Researcher: How does a small protein grip a site where greasy side chains lie among lysines, arginines and glutamates? The target is an Rrf2 family transcriptional regulator from an Ignavibacteria bacterium, and the binder has 93 residues.

Target: MMQLTLAGEYAIRTMIHLAENEDKQIVTIKEIANQQNIPEKFLRKIIPQLCSAGLIKSYKGINGGISFAKSPDEITPYDIIQAVEGPLALNKCLIDKEFCSNTRWCSVHTLWCDLLAMMRQRLSSKSIKELAIESMKRRLHLKQIINN

Starting binder: GRKLKRIKRLEKRIEKLEKEIKKLKKEKKETDKEIDRAMDEADEANGGGDGGSKNLDEYTYALLYRRRDIANKLTEAEEELEIVKVMLRKALN

Here is the predicted structure of the unmutated complex.
């Protein structure tokens, strides 16, 4: 499969939202679902995966929610995708040696390896903190255009 | 005049957008009910435990993608509605 699942997309959205609201420390799952337009039950399936990866902490109770377990300066989209999707693979031969008997000398296999390395590098190039700052700046700029 | 025609066009566009938004909200609500059922069924099949997002079947993901498309269309319509309402207020002043 060569496409990110919706879990990866929504997990990144959740983490950026948490970084945008870092001053609150704890943000409720319901607030995130409403603000990011994510089905709440689906978000509740994603949260344990992010916790298991050591990216967030989950709190129960009336004032419960999630907070960062790790600085958002140290978290990348690659980390989040790995937490909810597992290891990325562009072709089955990157994860299953038995898929293609020619893997050891196959020039196409090398191409898939190179593309995966490029994707990893690009997805690791910015932290969630940097993306949150960029998102907030773009949001402010749009408000200025609409109001003028 | 031309000013009155513009106001009437803006008012008609607002009405059309409000009807579309109402339709999209209804579709989103119905899709959310189907998603909730599909996830409850997945949890029951997994012995009541949480199997995570990876254990959801193709049908459940099709519902999630449909819901995402509806949500995107709803956001676009709501953003346009806000812009057209601003245009109408300026045209009336």
């Amino acid at each position: 499969m060569m496409q990110l699942t919706l879990a990866g997309e929504y997990a990144i959205r959740t983490m950026i939202h948490l970084a945008e609201n870092e001053d609150k420390q704890i943000v409720t799952i319901k607030e995130i679902a409403n603000q990011q337009n994510i089905p709440e039950k689906f978000l509740r399936k994603i949260i344990p995966q992010l916790c298991s990866a050591g990216l967030i902490k989950s709190y129960k109770g009336i004032n419960g929610g999630i907070s960062f377990a790790k600085s958002p300066d140290e978290i990348t989209p690659y980390d989040i995708i790995q937490a909810v999707e597992g290891p990325l693979a562009l072709n089955k031969c990157l994860i299953d040696k038995e898929f293609c008997s020619n893997t050891r000398w196959c020039s196409v296999h090398t191409l898939w390896c190179d593309l995966l390395a490029m994707m990893r590098q690009r997805l690791s190039s910015k932290s969630i903190k940097e993306l949150a700052i960029e998102s907030m700046k773009r949001r402010l700029h749009l408000k200025q255009i609409i109001n003028n | 005049g031309r000013k009155l025609k513009r106001i009437k066009r803006l008012e008609k566009r607002i009405e059309k957008l409000e009807k579309e938004i109402k339709k999209l909200k209804k579709e989103k609500k119905e899709t959310d009910k189907e998603i909730d059922r599909a996830m409850d069924e997945a949890d029951e099949a997994n012995g009541g435990g949480d199997g995570g997002s990876k254990n959801l079947d193709e049908y459940t993901y099709a519902l999630l993608y449909r819901r995402r498309d509806i949500a995107n269309k709803l956001t676009e319509a709501e953003e346009e509605l806000e812009i057209v309402k601003v245009m109408l207020r300026k045209a009336l002043n």

Modeller: It has to cover the nonpolar surface without stranding the charges. The starting binder's two helices and connecting loop surround target Leu6, Pro39 and Phe42, while its aspartates pair with target Lys41 and Lys45. All structures and outcomes here are computed, with nothing measured.

Researcher: Each trial edits the template, the best binder so far. What do G51A and R68K do?

Modeller: The ranking is about the same, so the template stays. On the second helix, binder Lys68 preserves the arginine's contact with target Leu6 and salt bridge to Glu9. It sheds a close approach to the like-charged target Arg13, without evident benefit. In the binder's loop, Ala51 only grazes target Lys45.

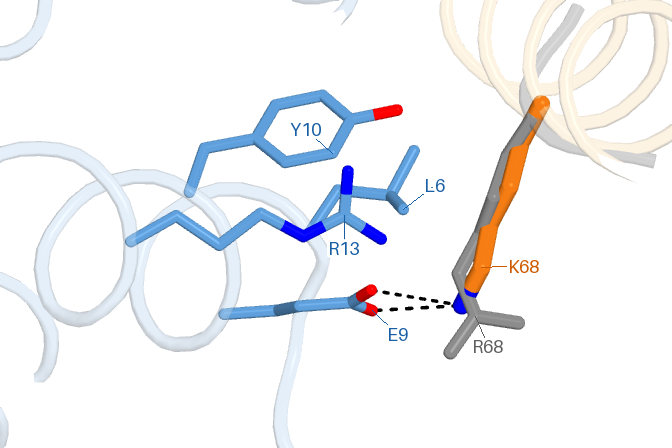
R68K near target Leu6, Glu9, Tyr10 and Arg13, with the old side chain gray, the new one orange and target residues blue. In every panel, a dashed line is a polar contact in that particular model; some don't hold up in repeat predictions, and the text doesn't count them.

Researcher: And D32E with S53P?

Modeller: That ranks far lower, with no reliable binding arrangement. Binder Asp32, on the first helix, only brushes target Pro39, whereas loop Ser53 touches target Phe42 and hydrogen-bonds to Gln49. Proline removes the hydroxyl and restricts the backbone, but neither edit can be blamed separately.

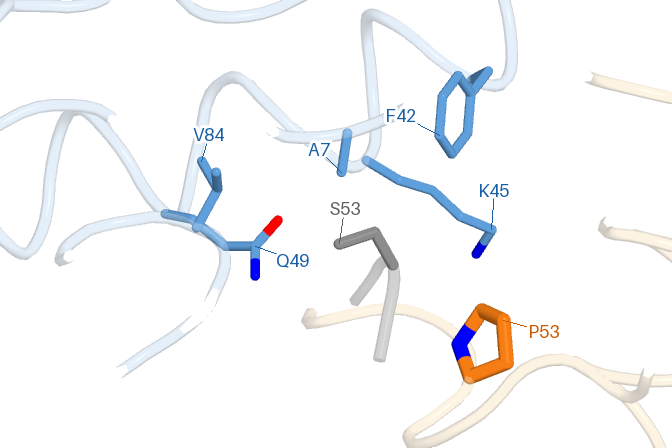
S53P, overlaid on the earlier pose, near target Phe42, Lys45 and Gln49.

Researcher: What about D40E and Y65F?

Modeller: This variant is predicted to bind more weakly. Binder Glu40 still pairs with target Lys41, Phe65 still rests against target Leu6, and Val86 gains contact with target Ile146. The contacts don't explain the decline.

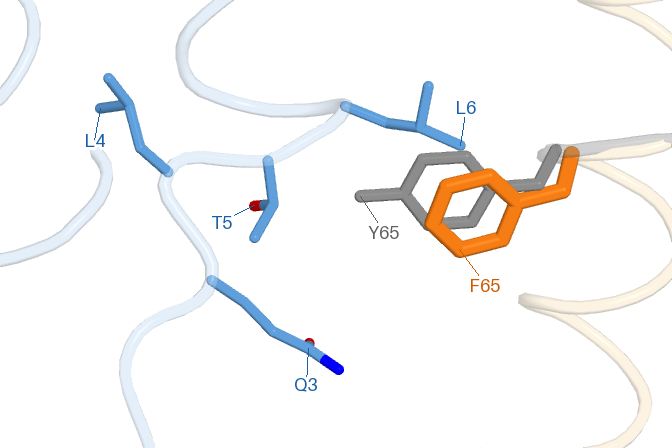
Y65F beside target Leu4, Thr5 and Leu6.

Researcher: Suppose we combine D36E, D40E, Y61A and K90R.

Modeller: A weaker binder is expected. Both lengthened acids only skim target Lys41, and the salt bridge from position 40 disappears. Ala61 lacks the ring that met target Phe42, and binder Leu56 loses target Lys45. Arg90 gains a hydrogen bond to the backbone of target Asn148, apparently too little compensation.

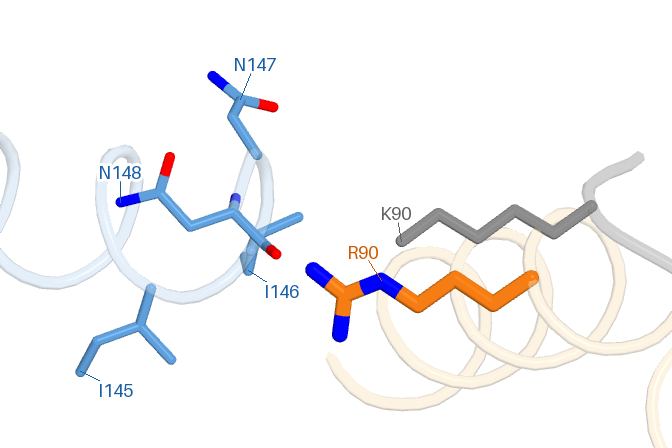
K90R near target Ile146, Asn147 and Asn148.

Researcher: How do K54R, Y65R, R67P and R68H fare?

Modeller: They rank far lower, and the placement is uncertain. They disturb the binder's loop contact with target Glu85 and its second-helix contacts with target Leu6, Glu9, Asn37 and Pro39. Proline within a helix is a plausible culprit, as is a charge replacing the ring beside target Leu6.

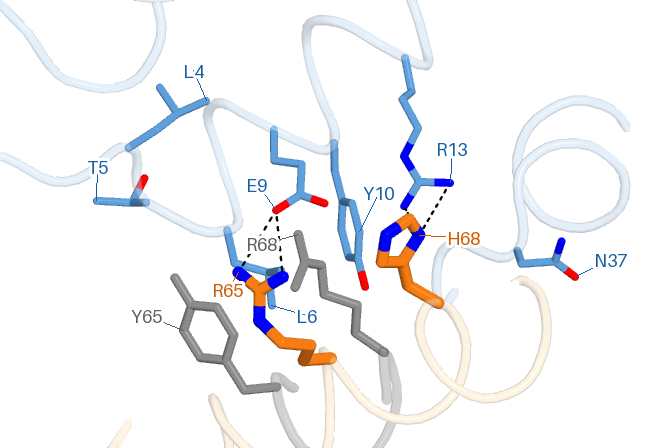
R68H and Y65R near target Leu6, Glu9, Arg13 and Asn37.

Researcher: And D32E paired with L56K?

Modeller: Binding is predicted to be much weaker, without a dependable pose. Binder Leu56 lies against target Phe42 and Lys45. Lysine there would put positive charge beside an aromatic ring and another lysine, a likely mismatch, although D32E could contribute.

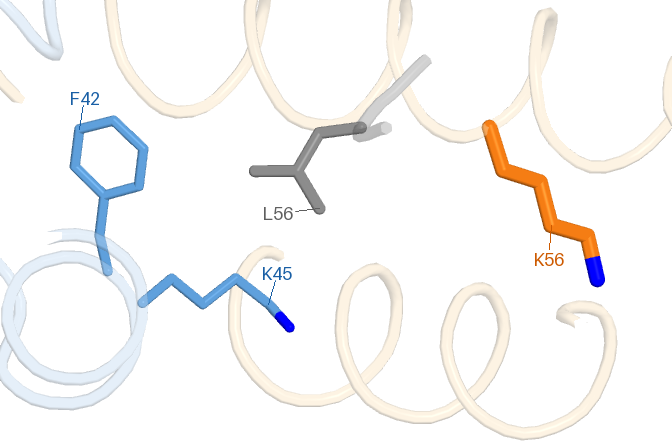
L56K, overlaid on the earlier pose, beside target Phe42 and Lys45.

Researcher: What happens with K28R, K54M, L56A and L64F?

Modeller: The design ranks far lower, and no trustworthy complex emerges. Alanine shortens the binder's cover over target Phe42, while Phe64 may crowd the space leucine fills against target Pro39 and Phe42. The contacts with target Asn37 and Glu85 are also at stake, so the cause is unresolved.

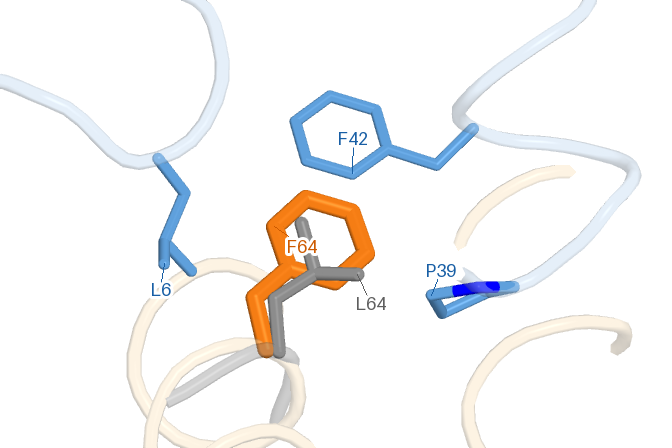
L64F near target Leu6, Pro39 and Phe42.

Researcher: Take I35V, M39A, Y65F and R67M.

Modeller: Expect a much weaker binder, with its position unresolved. On the first helix, Ile35 meets target Pro39, and Met39 stretches across target Lys41, Phe42 and Lys45. Shrinking both probably leaves a gap. Met67 also cannot make arginine's hydrogen bond to the backbone of target Asn37.

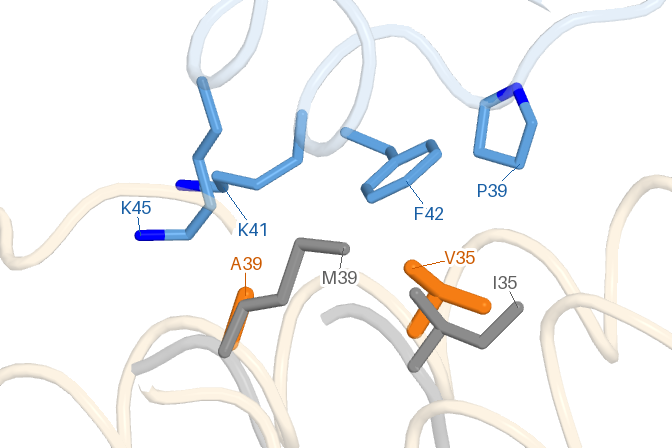
M39A and I35V near target Pro39, Lys41, Phe42 and Lys45.

Researcher: What of A38S and R67H?

Modeller: The pair ranks higher and becomes the template. Binder His67 gives up that hydrogen bond but nestles against target Ile38 as well as Pro39. Binder Leu64, Arg68 and Val86 gain contacts with target Leu6, Tyr10 and Ile146, respectively. A compact ring may seat the helix better, though Ser38, which makes no lasting target contact, could matter indirectly.

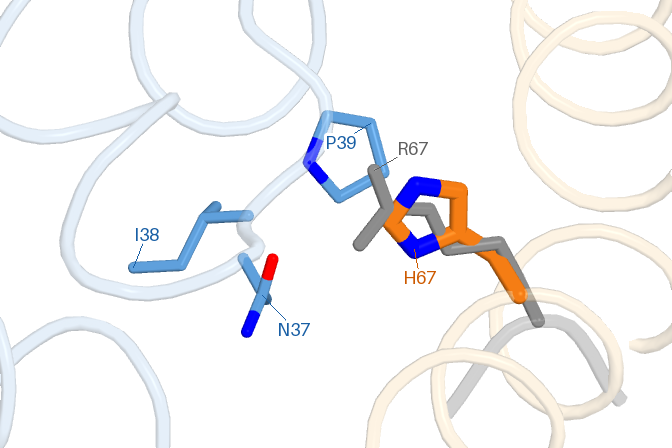
R67H beside target Asn37, Ile38 and Pro39.

Researcher: Then D32E, G51A, T75V and L92R?

Modeller: Together they are predicted to bind more tightly, and all carry forward. Binder Glu32 and Arg92 have no steady target partner, while Ala51 and Val75 merely brush target Lys45 and Asn37, like their predecessors. Binder Lys28 settles against target Asn37, but Val86 loses target Ile146. These contacts offer no clear explanation.

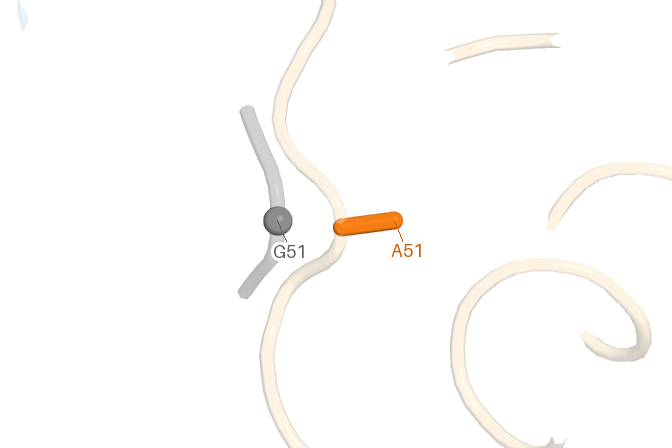
G51A, with no target residue near enough to be drawn.

Researcher: What do K28D and Y65D do?

Modeller: They rank far lower, despite renewed contact between binder Tyr61 and target Phe42. Asp28 loses lysine's hydrogen bond and contact with target Asn37, and Asp65 scarcely reaches target Leu6. A short acid seems a poor substitute for a ring against leucine, but either loss could matter.

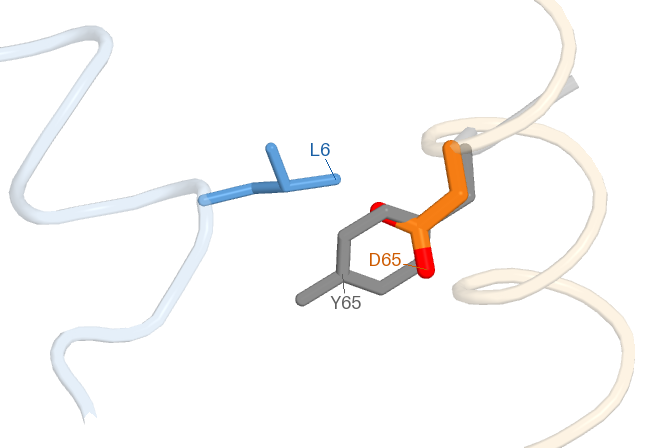
Y65D beside target Leu6.

Researcher: And S53K with K54F in the loop?

Modeller: Predicted binding is essentially unchanged, so neither is kept. Binder Phe54 lies against target Phe42 and Lys45, where lysine met Glu85, and Val86 regains target Ile146. But position 53 loses its hydrogen bond to target Gln49, and binder Leu56 leaves target Lys45. Gains and losses may cancel.

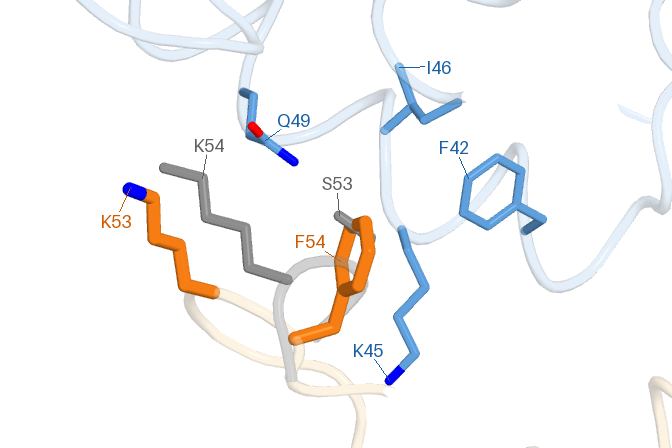
K54F and S53K near target Phe42, Lys45 and Gln49, with the old binder overlaid on the new pose.

Researcher: How about D36N, S53P, Y61M and I83L?

Modeller: This ranks level with the template, which stays. Binder Pro53 trades serine's hydrogen bond for contact with target Phe42, Lys45 and Gln49, so proline can fit here. Asn36 still meets target Lys41 and Met61 leans on target Leu6, but Leu83 largely loses target Ile146.

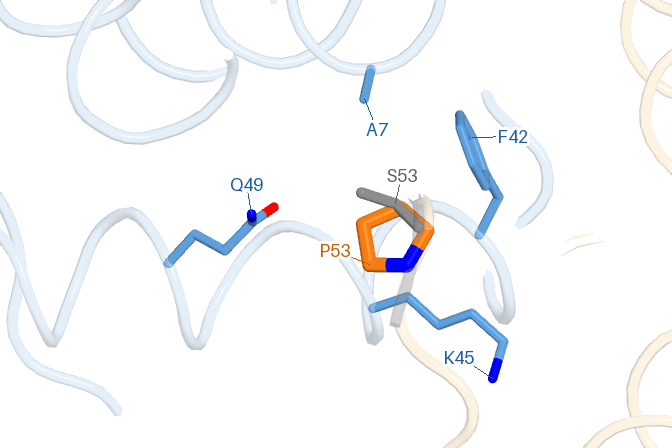
S53P near target Ala7, Phe42, Lys45 and Gln49.

Researcher: What follows from D40Q and K54M?

Modeller: No real change in binding is expected, and neither is retained. Binder Gln40 turns the salt bridge with target Lys41 into a hydrogen bond. Met54 shifts from target Glu85 to Phe42 and Lys45, while binder Asp50 and Ser53 lose their bonds to target Lys45 and Gln49. Again, nonpolar contact seems to offset polar losses.

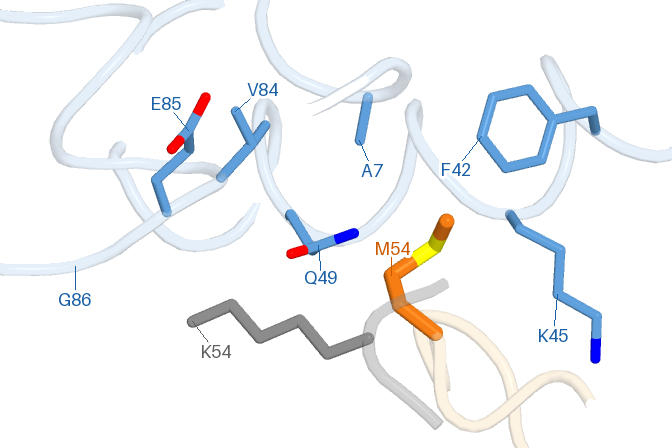
K54M near target Phe42, Lys45, Gln49 and Glu85.

Researcher: And Y65G with H67R?

Modeller: That ranks far lower, with no credible docking. Glycine removes the binder's side chain against target Leu6 and tends to destabilize helices. Arginine displaces the ring against target Ile38 and Pro39, but it worked in the starting pose, which makes Y65G the likelier cause.

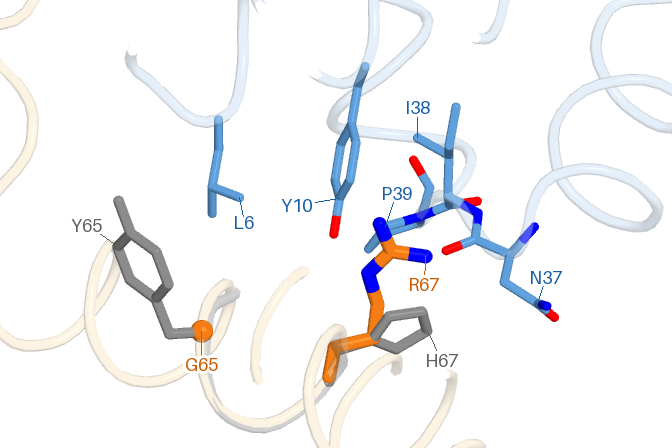
H67R and Y65G, overlaid on the earlier pose, near target Leu6, Ile38 and Pro39.

Researcher: What about S53P with E79L?

Modeller: Tighter binding is predicted, and both join the template. Binder Pro53 exchanges the hydrogen bond to target Gln49 for contact with Ala7 and Lys45, and the backbone of binder Ala51 now hydrogen-bonds to that lysine. Proline may shape the loop favorably. On the second helix, Leu79 lightly touches target Leu142 and Ile146, nonpolar neighbors better suited to leucine than glutamate. Credit cannot be divided. Notably, this design contains both D32E and S53P, which ranked far lower together on the starting binder, so context matters.

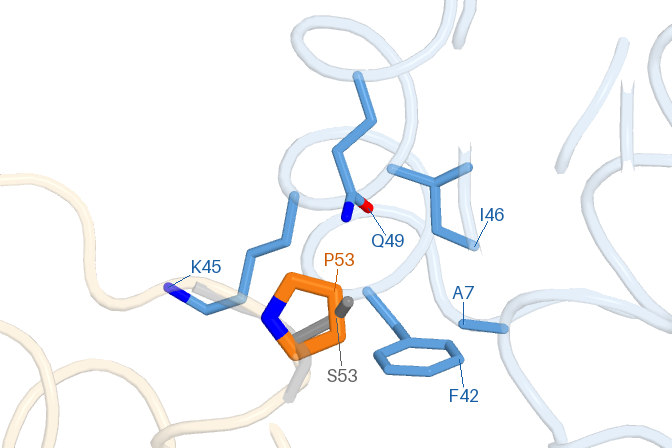
S53P near target Ala7, Phe42, Lys45 and Gln49.

Researcher: Which design is best overall?

Modeller: That one, carrying D32E, A38S, G51A, S53P, R67H, T75V, E79L and L92R. It ranks far higher than the start, with a confidently predicted interface.

Final binder: GRKLKRIKRLEKRIEKLEKEIKKLKKEKKETEKEIDRSMDEADEANGGGDAGPKNLDEYTYALLYRHRDIANKLVEAELELEIVKVMLRKARN

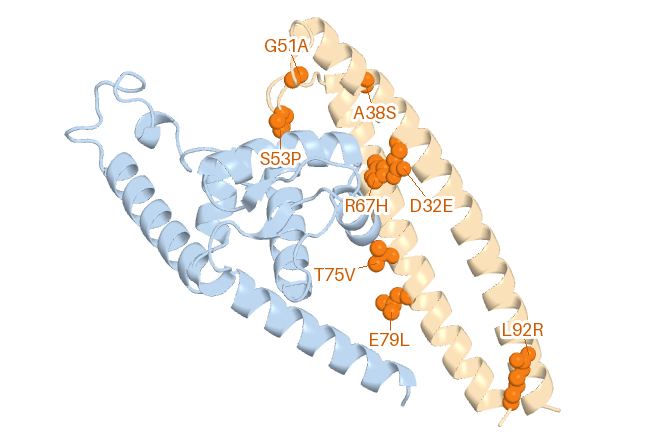
The final complex, with the target pale blue, the binder pale orange and side chains changed from the start as orange spheres.

Researcher: So what does this target want from a binder?

Modeller: The predictions favor nonpolar cover over target Leu6, Pro39 and Phe42, supplied by binder Ile35, Met39, Leu56, Leu64 and Tyr65, with His67 against target Ile38 and Pro39. Around that core, they favor binder Asp40 facing target Lys41, Asp43 and Asp50 facing target Lys45, a positive residue at 68 facing target Glu9, and Lys28 bonding to target Asn37. Binder Ile83 and Val86 add nonpolar contact with target Ile146. Loop positions 53 and 54 accept more variety, with Pro53 suiting the final setting.

They argue against shrinking or charging the core side chains, or putting proline or glycine in the contacting helix. Every trial replacing binder Leu56 or Tyr65 ranks lower, though always alongside other edits, so these preferences remain inferences.